# Designing a minibinder against the bS18 alanine N-acetyltransferase

The target was the [ribosomal protein bS18]-alanine N-acetyltransferase from Bacillota: MKRGRLMADIIIAPMTSGQVEAVAAIEKECFSTPWSNKAFSDAVESELYAYITAIAGEDGTVAGYAGMQVVLDEAEITNIAVAAPYRKRGIAVKLLEGLEMICRKKNVKYLHLEVRESNTAARSLYGKMGFEIDGIRKSFYQKPTENAVLMTKVL

The starting design was a 72-residue minibinder: QRLFRLFPERARYIALLYRQGNRKLAERLLRRLYRFFRSEVKTREERRELRRLFRDMARLMLGPGENADMVF

Co-folded model of the target and the binder:
Amino acid sequence: MKRGRLMADIIIAPMTSGQVEAVAAIEKECFSTPWSNKAFSDAVESELYAYITAIAGEDGTVAGYAGMQVVLDEAEITNIAVAAPYRKRGIAVKLLEGLEMICRKKNVKYLHLEVRESNTAARSLYGKMGFEIDGIRKSFYQKPTENAVLMTKVL
Amino acid sequence: QRLFRLFPERARYIALLYRQGNRKLAERLLRRLYRFFRSEVKTREERRELRRLFRDMARLMLGPGENADMVF
């Protein structure tokens, strides 16, 4: 990082086709059943999906990404991840704020997500950002099998 | 109920089109399908069920492998 002591230069922007390879690498690092490069490429070109990246520094390093499927006034967050070197710096908050901004521009009223029941850190973050629990889906996750907590933010 | 009986089969067909590369058609059909059911639901329970089916549809469209994790 050019400014190693500060996390000043994080820019949130729409994901581009040129970023797909970097995003897919982060996805593989973070998830046991990662999306493919093709899935991210398709999402970038689709009217159903809105994907954004967090860009660090002047060299355009992808520090994280998030995306959602949007239909009418509903949106479902499909992926959110921050690359390991960039964690614990508020980047996930910036990504979620970026998705919310897109939702407001598209007149989305309900922003949904699923999260592992045991993921107390993510649940705490989502709670602080105004997401509320609206259900549980039993055995939703695999490897290991685990319930999902369903959370919704009303916009 | 009878209203939602056909949603899963139609959603699977749309997901198949998407995965086979007919992406724009699948997207158009999904929006049309969701809009129709959205106009037909009357209760909070029906809306919650439609939302659940929509979430399942998103998973079906993602292609090989299932992305069931949302963590960081």

Binder helices 2 and 3 lay across a part of the target that mixes the hydrophobic L48, V71 and L72 with acidic residues such as D42, D73, E76 and E114. The binder's C-terminal loop ran past target F31 and I80 and ended near target A92, A122 and L125. All structures and binding effects here were computed rather than measured, and they may be mistaken.

## The C-terminal loop and the edge of helix 2

The first variant, D69->N, was predicted to be neutral. In the binder's loop, the aspartate had formed a salt bridge with target R116 and rested against target F31 and Y141. Asparagine kept the F31 contact and hydrogen-bonded to target E27 and the backbone of T33, T78 and I80. The new bonds may have offset the lost charge pair, and the starting design remained the current lead.

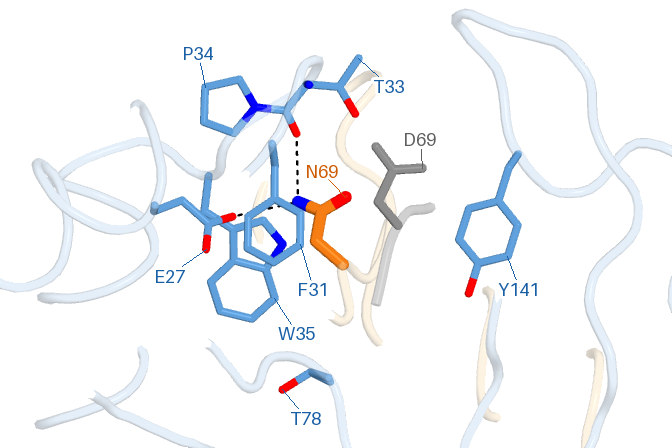
D69->N near target E27, F31, T33 and T78, with the old side chain in gray, the new one in orange and target residues in blue. Dashes in these pictures mark polar contacts in a single prediction; the text follows the consensus of the predictions, so the two can differ.

R31->K, in helix 2, left predicted affinity about the same and was not kept. Arginine had only grazed target E47 and L48, and lysine grazed L48, so the exchange had little to disturb.

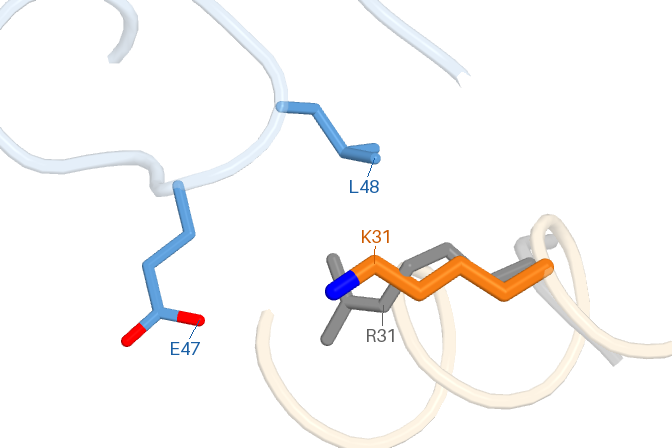
R31->K beside target E47 and L48.

The calculation was also indifferent to F72->L, which was set aside. The binder's terminal phenylalanine had sat against target A92, A122 and L125. Leucine met A121, A122 and L125 and made a backbone hydrogen bond with target K88. This hydrophobic patch apparently did not require an aromatic ring.

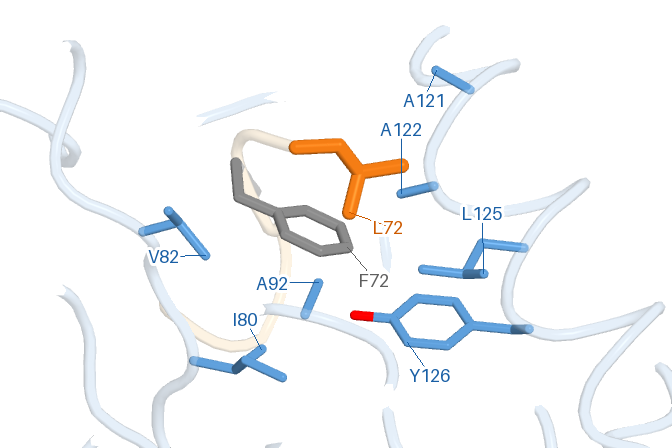
F72->L among target A92, A121, A122 and L125.

P64->A was predicted to bind much more tightly and became the current lead. The proline, in the loop after helix 3, had no stable contact, whereas alanine lay against target W35. Binder Y18 also gained a hydrogen bond to target D42, and binder R51 traded target D134 for salt bridges with E74 and E76. Releasing proline's backbone constraint may have let the whole binder seat better.

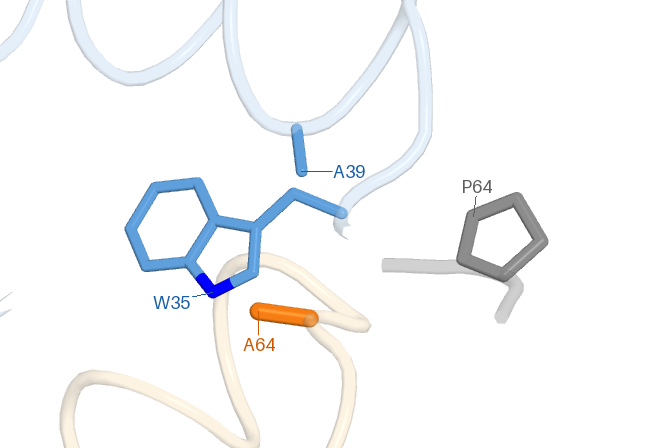
P64->A near target W35 and A39, with the old binder laid onto the new pose.

## The helical face and the tail

With Y34->F, predicted affinity fell, and the current lead stood. This helix 2 tyrosine had covered target V71 and L72 while hydrogen-bonding to target E74. Phenylalanine retained only V71. The hydroxyl probably mattered because it let one residue serve both the hydrophobic patch and its acidic border.

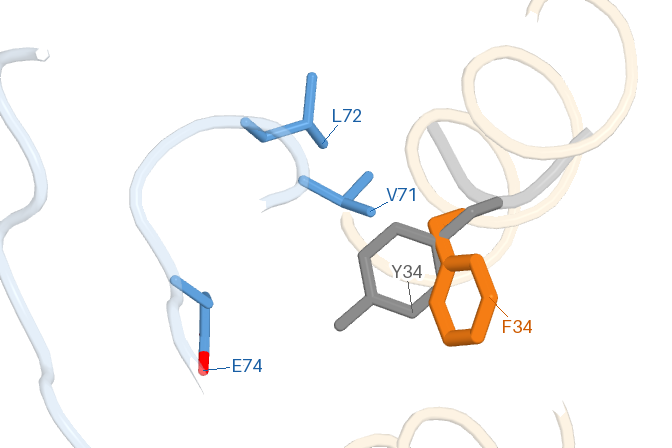
Y34->F beside target V71, L72 and E74.

F54->L/V71->T/F72->Y was disfavored by the calculation and dropped. In helix 3, leucine kept phenylalanine's contact with target V71 but lost L48. In the tail, threonine stayed on target C30 but left F31 and A81, and the terminal tyrosine met A121 in place of V82, A92, A122 and L125. Hydrophobic contact thinned at each position, so no single mutation could be blamed.

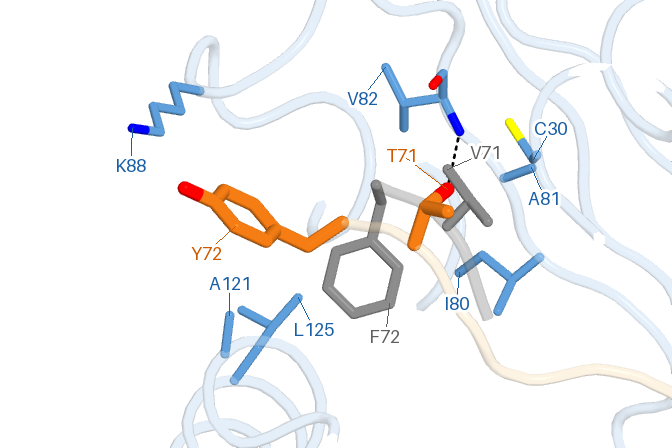
F72->Y and V71->T near target C30, V82, A121 and L125.

R38->K was predicted to bind more weakly and was not adopted. From helix 2, arginine had leaned on target L72 and paired with both D73 and E74, while lysine held only D73. Binder R47 lost its bridges to the same acids. Arginine's broad guanidinium group seemed better suited to spanning neighboring carboxylates.

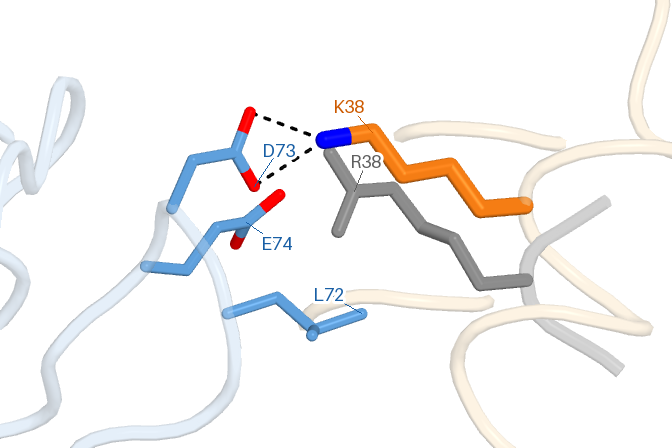
R38->K facing target L72, D73 and E74.

Predicted affinity dropped sharply for Y18->W/E27->L/R51->K, which was discarded. In helix 1, tryptophan exchanged tyrosine's hydrogen bond to target D42 for contact with S46, L48 and Y49. In helix 2, leucine kept target L48 but lost glutamate's hydrogen bonds to S46 and the E47 backbone. In helix 3, lysine paired with target D134 instead of E74 and E76. These polar losses could have contributed, but their shares were not separable.

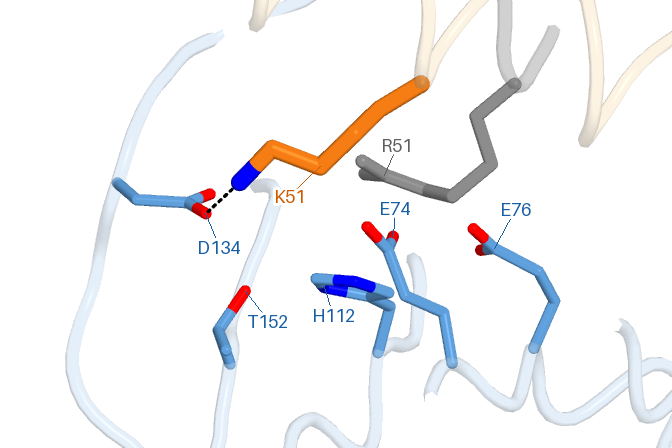
R51->K among target E74, E76, H112 and D134.

R23->Y/E27->K/F72->L made no appreciable predicted difference and was not carried forward. In helix 2, tyrosine replaced arginine's salt bridge to target D42 with a hydrogen bond and removed a positive charge near target K38. Lysine gave up the hydrogen bond to target S46 but paired with E47, and the terminal leucine again found target A121, A122 and L125. Binder E27 thus looked replaceable, at least in this combination.

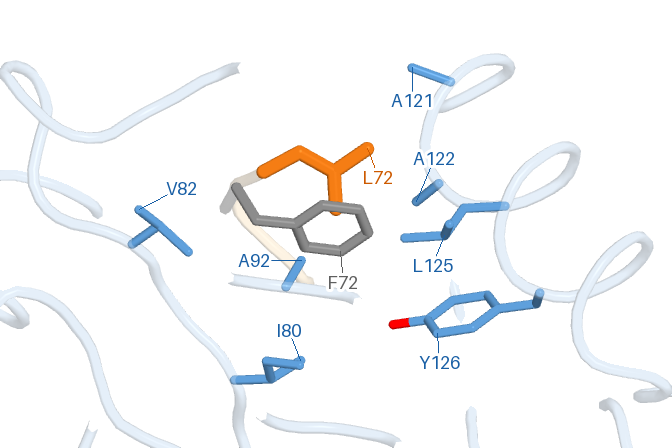
F72->L near target A121, A122 and L125.

R47->P was predicted to be strongly deleterious and was rejected. Arginine had formed salt bridges with target D73 and E74, and proline made no lasting contact. The D73 bridge had also vanished in the preceding neutral variant, so lost charge may have been only part of the cost. Proline lacks a backbone NH and could also have distorted helix 3.

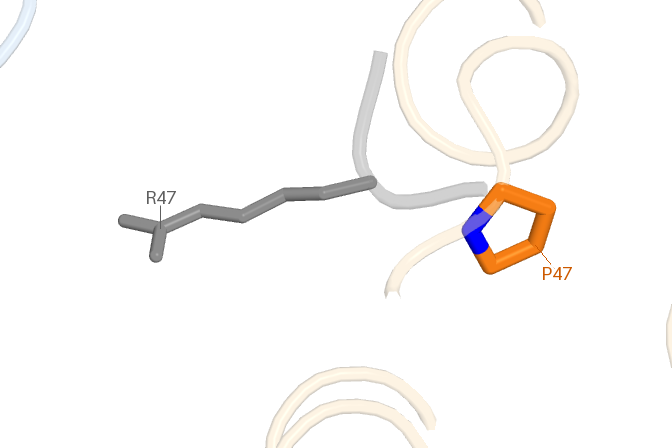
R47->P, with the old binder laid onto the new pose and no target residue close enough to draw.

The calculation strongly disfavored R48->K/F54->V/M70->L, and the current lead was unchanged. Lysine hardly reached target D134, which arginine had held by a salt bridge and a hydrogen bond to its backbone. Valine left target L48 and V71 for E74, a poor partner for a nonpolar group. In the tail, leucine kept target I80 but traded I77 for A92 and A122. The binder also shifted on the target, further obscuring which mutation was responsible.

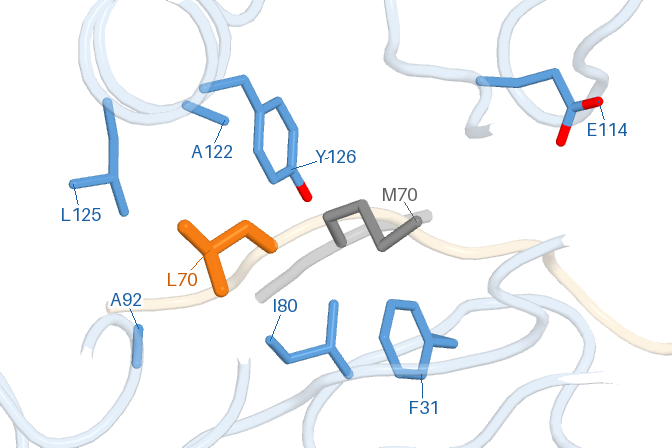
M70->L near target I80, A92 and A122.

## Helix 3 and the loop beyond it

For R55->S, predicted affinity rose, and this variant became the current lead. Arginine had formed salt bridges from helix 3 to target E76 and E114. Serine kept the backbone hydrogen bond to target Q69 and added hydrogen bonds to Q69 and E76, while binder N67 gained bonds to E76 and E114. The smaller residue may have made room for the loop, outweighing the lost salt bridges.

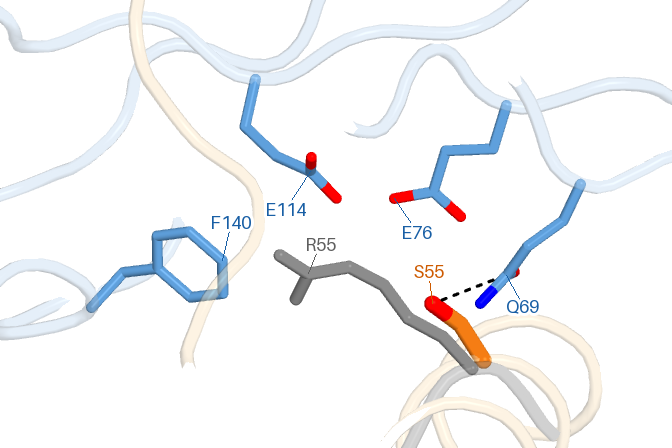
R55->S beside target Q69, E76 and E114.

V71->S, in the binder's tail, was predicted to be neutral and was not retained. Serine lost valine's contact with target R87 but still touched C30 and F31 and preserved the backbone hydrogen bonds to I80 and V82. This position seemed to work largely through its main chain.

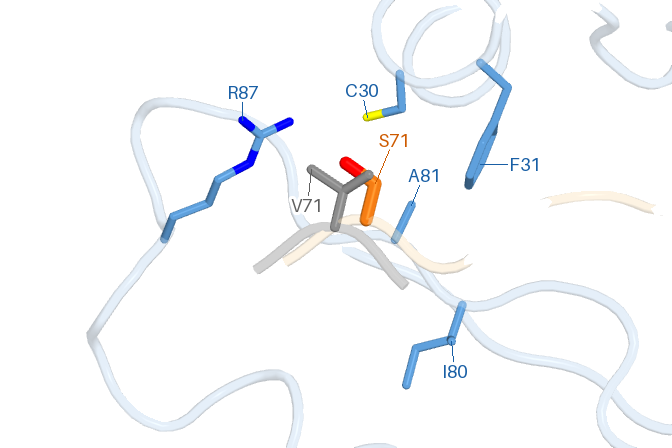
V71->S near target C30, F31, I80 and R87.

A68->P likewise produced no clear change in predicted affinity and was left out. The loop alanine had touched target F31 and made a backbone hydrogen bond with T78, whereas proline had no persistent partner. The contacts did not explain why this loss was tolerated.

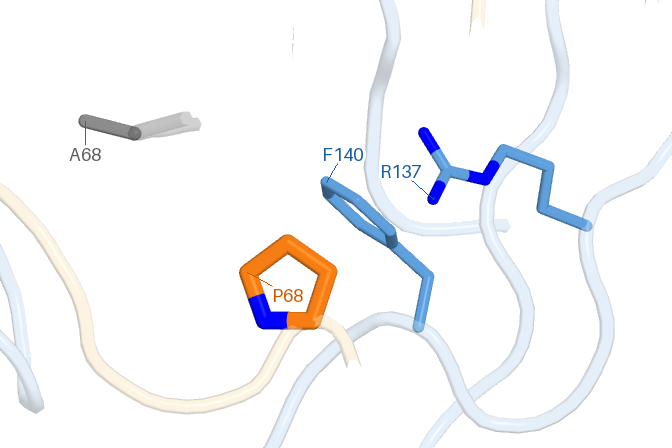
A68->P near target R137 and F140, with the old binder laid onto the new pose.

M61->R/A68->P/F72->V was predicted to bind far more weakly and was abandoned. In helix 3, methionine had only brushed target L48, while arginine reached Y49 and hydrogen-bonded to Q69. Proline now lay against target T78 and N79. The terminal valine lost target A92 and A122 and scarcely met L125. Since A68->P alone had been tolerated, the other mutations or the combination were likelier causes, with valine perhaps too short for its patch.

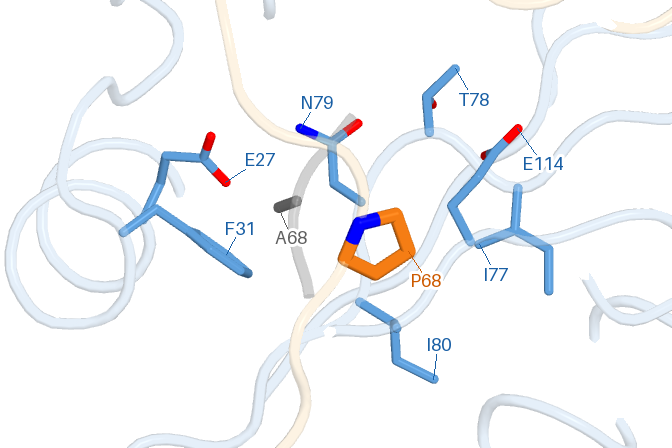
A68->P near target F31, T78 and N79.

## The helices around target D42, V71 and W35

R23->H/E27->A/F54->M was favored by the calculation and became the current lead. Histidine hydrogen-bonded to target D42 and touched S46, without arginine's like-charge approach to target K38. Alanine shed glutamate's hydrogen bonds but kept target L48, and methionine kept target V71 while giving up L48. The binder repositioned, with its Y18 now hydrogen-bonding to the backbone of target D42 and A43. The smaller or more flexible side chains may together have allowed this fit.

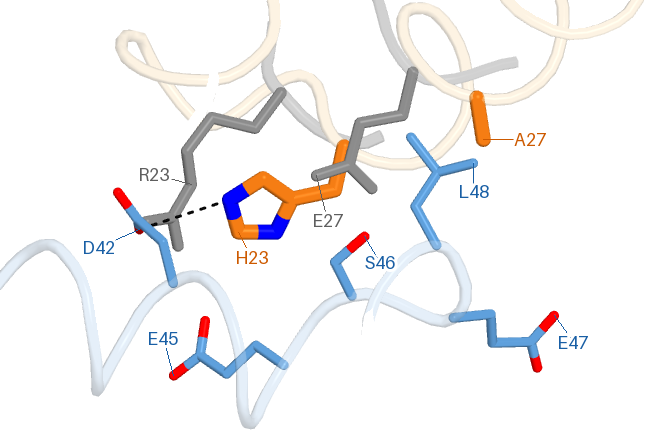
E27->A and R23->H near target D42, S46, E47 and L48.

The reversion M54->F lowered predicted affinity, so methionine stayed. Phenylalanine still touched target V71 but also met E74, while binder R51 lost target L150 and T152 and binder M61 lost target L48. This variant isolated a preference for methionine in the new background, possibly because the rigid ring displaced its neighbors.

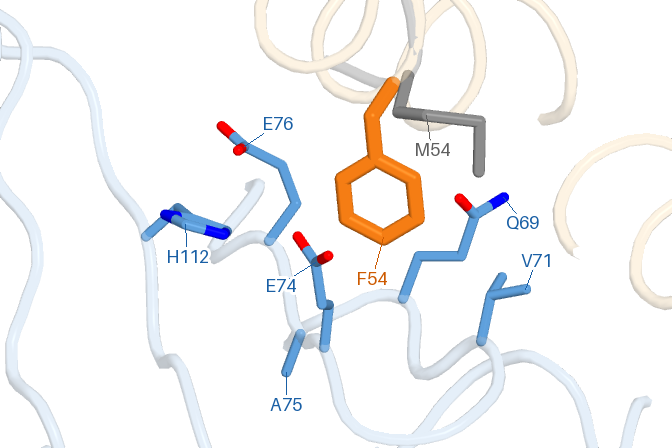
M54->F beside target V71, E74 and E76.

M54->V was also predicted to be deleterious and was dropped. Valine lost target V71 and only skimmed Q69, and binder R51 lost its salt bridge to target E76. As in the earlier variant containing V54, the short, branched side chain appeared unable to reach target V71.

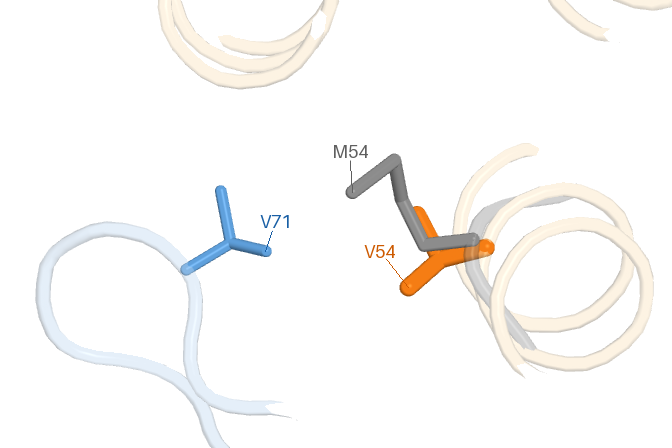
M54->V beside target V71.

R52->S/L62->V/N67->K left predicted affinity essentially level and did not replace the current lead. In helix 3, serine removed a like-charge approach to target R137 and made a backbone hydrogen bond to it. Valine kept target W35 and Y49 but exchanged T78 for A39. In the loop, lysine stayed against target F140 and Y141 but lost asparagine's bond to the F140 backbone. Small gains and losses may have canceled.

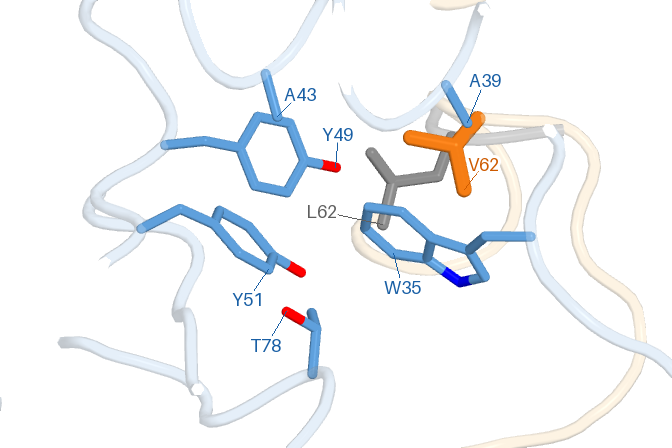
L62->V among target W35, A39, Y49 and T78.

## What the target wants from a binder

The best design carried R23->H/E27->A/F54->M/R55->S/P64->A and was predicted to bind much more tightly than the start, with a confidently modelled interface: QRLFRLFPERARYIALLYRQGNHKLAARLLRRLYRFFRSEVKTREERRELRRLMSDMARLMLGAGENADMVF

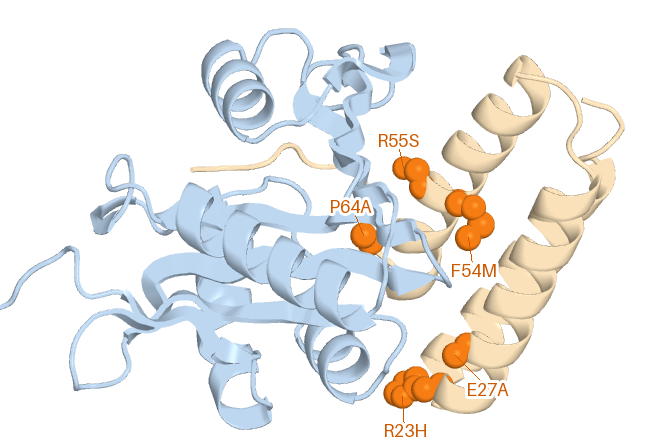
The final complex, with the target in pale blue, the binder in pale orange and the side chains that differ from the start as orange spheres.

Along the helices, the predictions favored binder residues that combine hydrophobic contact with polar bonds: Y34 over target V71, L72 and E74, and R38 beside target D73. Binder R51, which paired with target E76, E114 and D134, and binder Y18, near target D42, were central in the final model, though neither was mutated alone. Position 54 was best served by a long, flexible hydrophobic side chain reaching target V71. Histidine at 23 and alanine at 27 were favored only as part of a group.

Acidic target residues did not always call for a positive partner, since the predictions preferred a small polar serine to arginine at binder position 55. Alanine at 64, against target W35, gave the largest predicted gain. The tail appeared to need backbone pairing between binder position 71 and target I80 and V82, and a sizeable hydrophobic residue, phenylalanine or leucine, at 72 against target A122 and L125.

The predictions argued against proline at binder positions 47 and 64, removing the Y34 hydroxyl, lysine at 38, and phenylalanine or valine at 54 in the final background. Tyrosine and valine at 72 were suspect, although they appeared only alongside other mutations. Binder positions 31, 68, 69 and 71 each tolerated a single substitution with no predicted gain.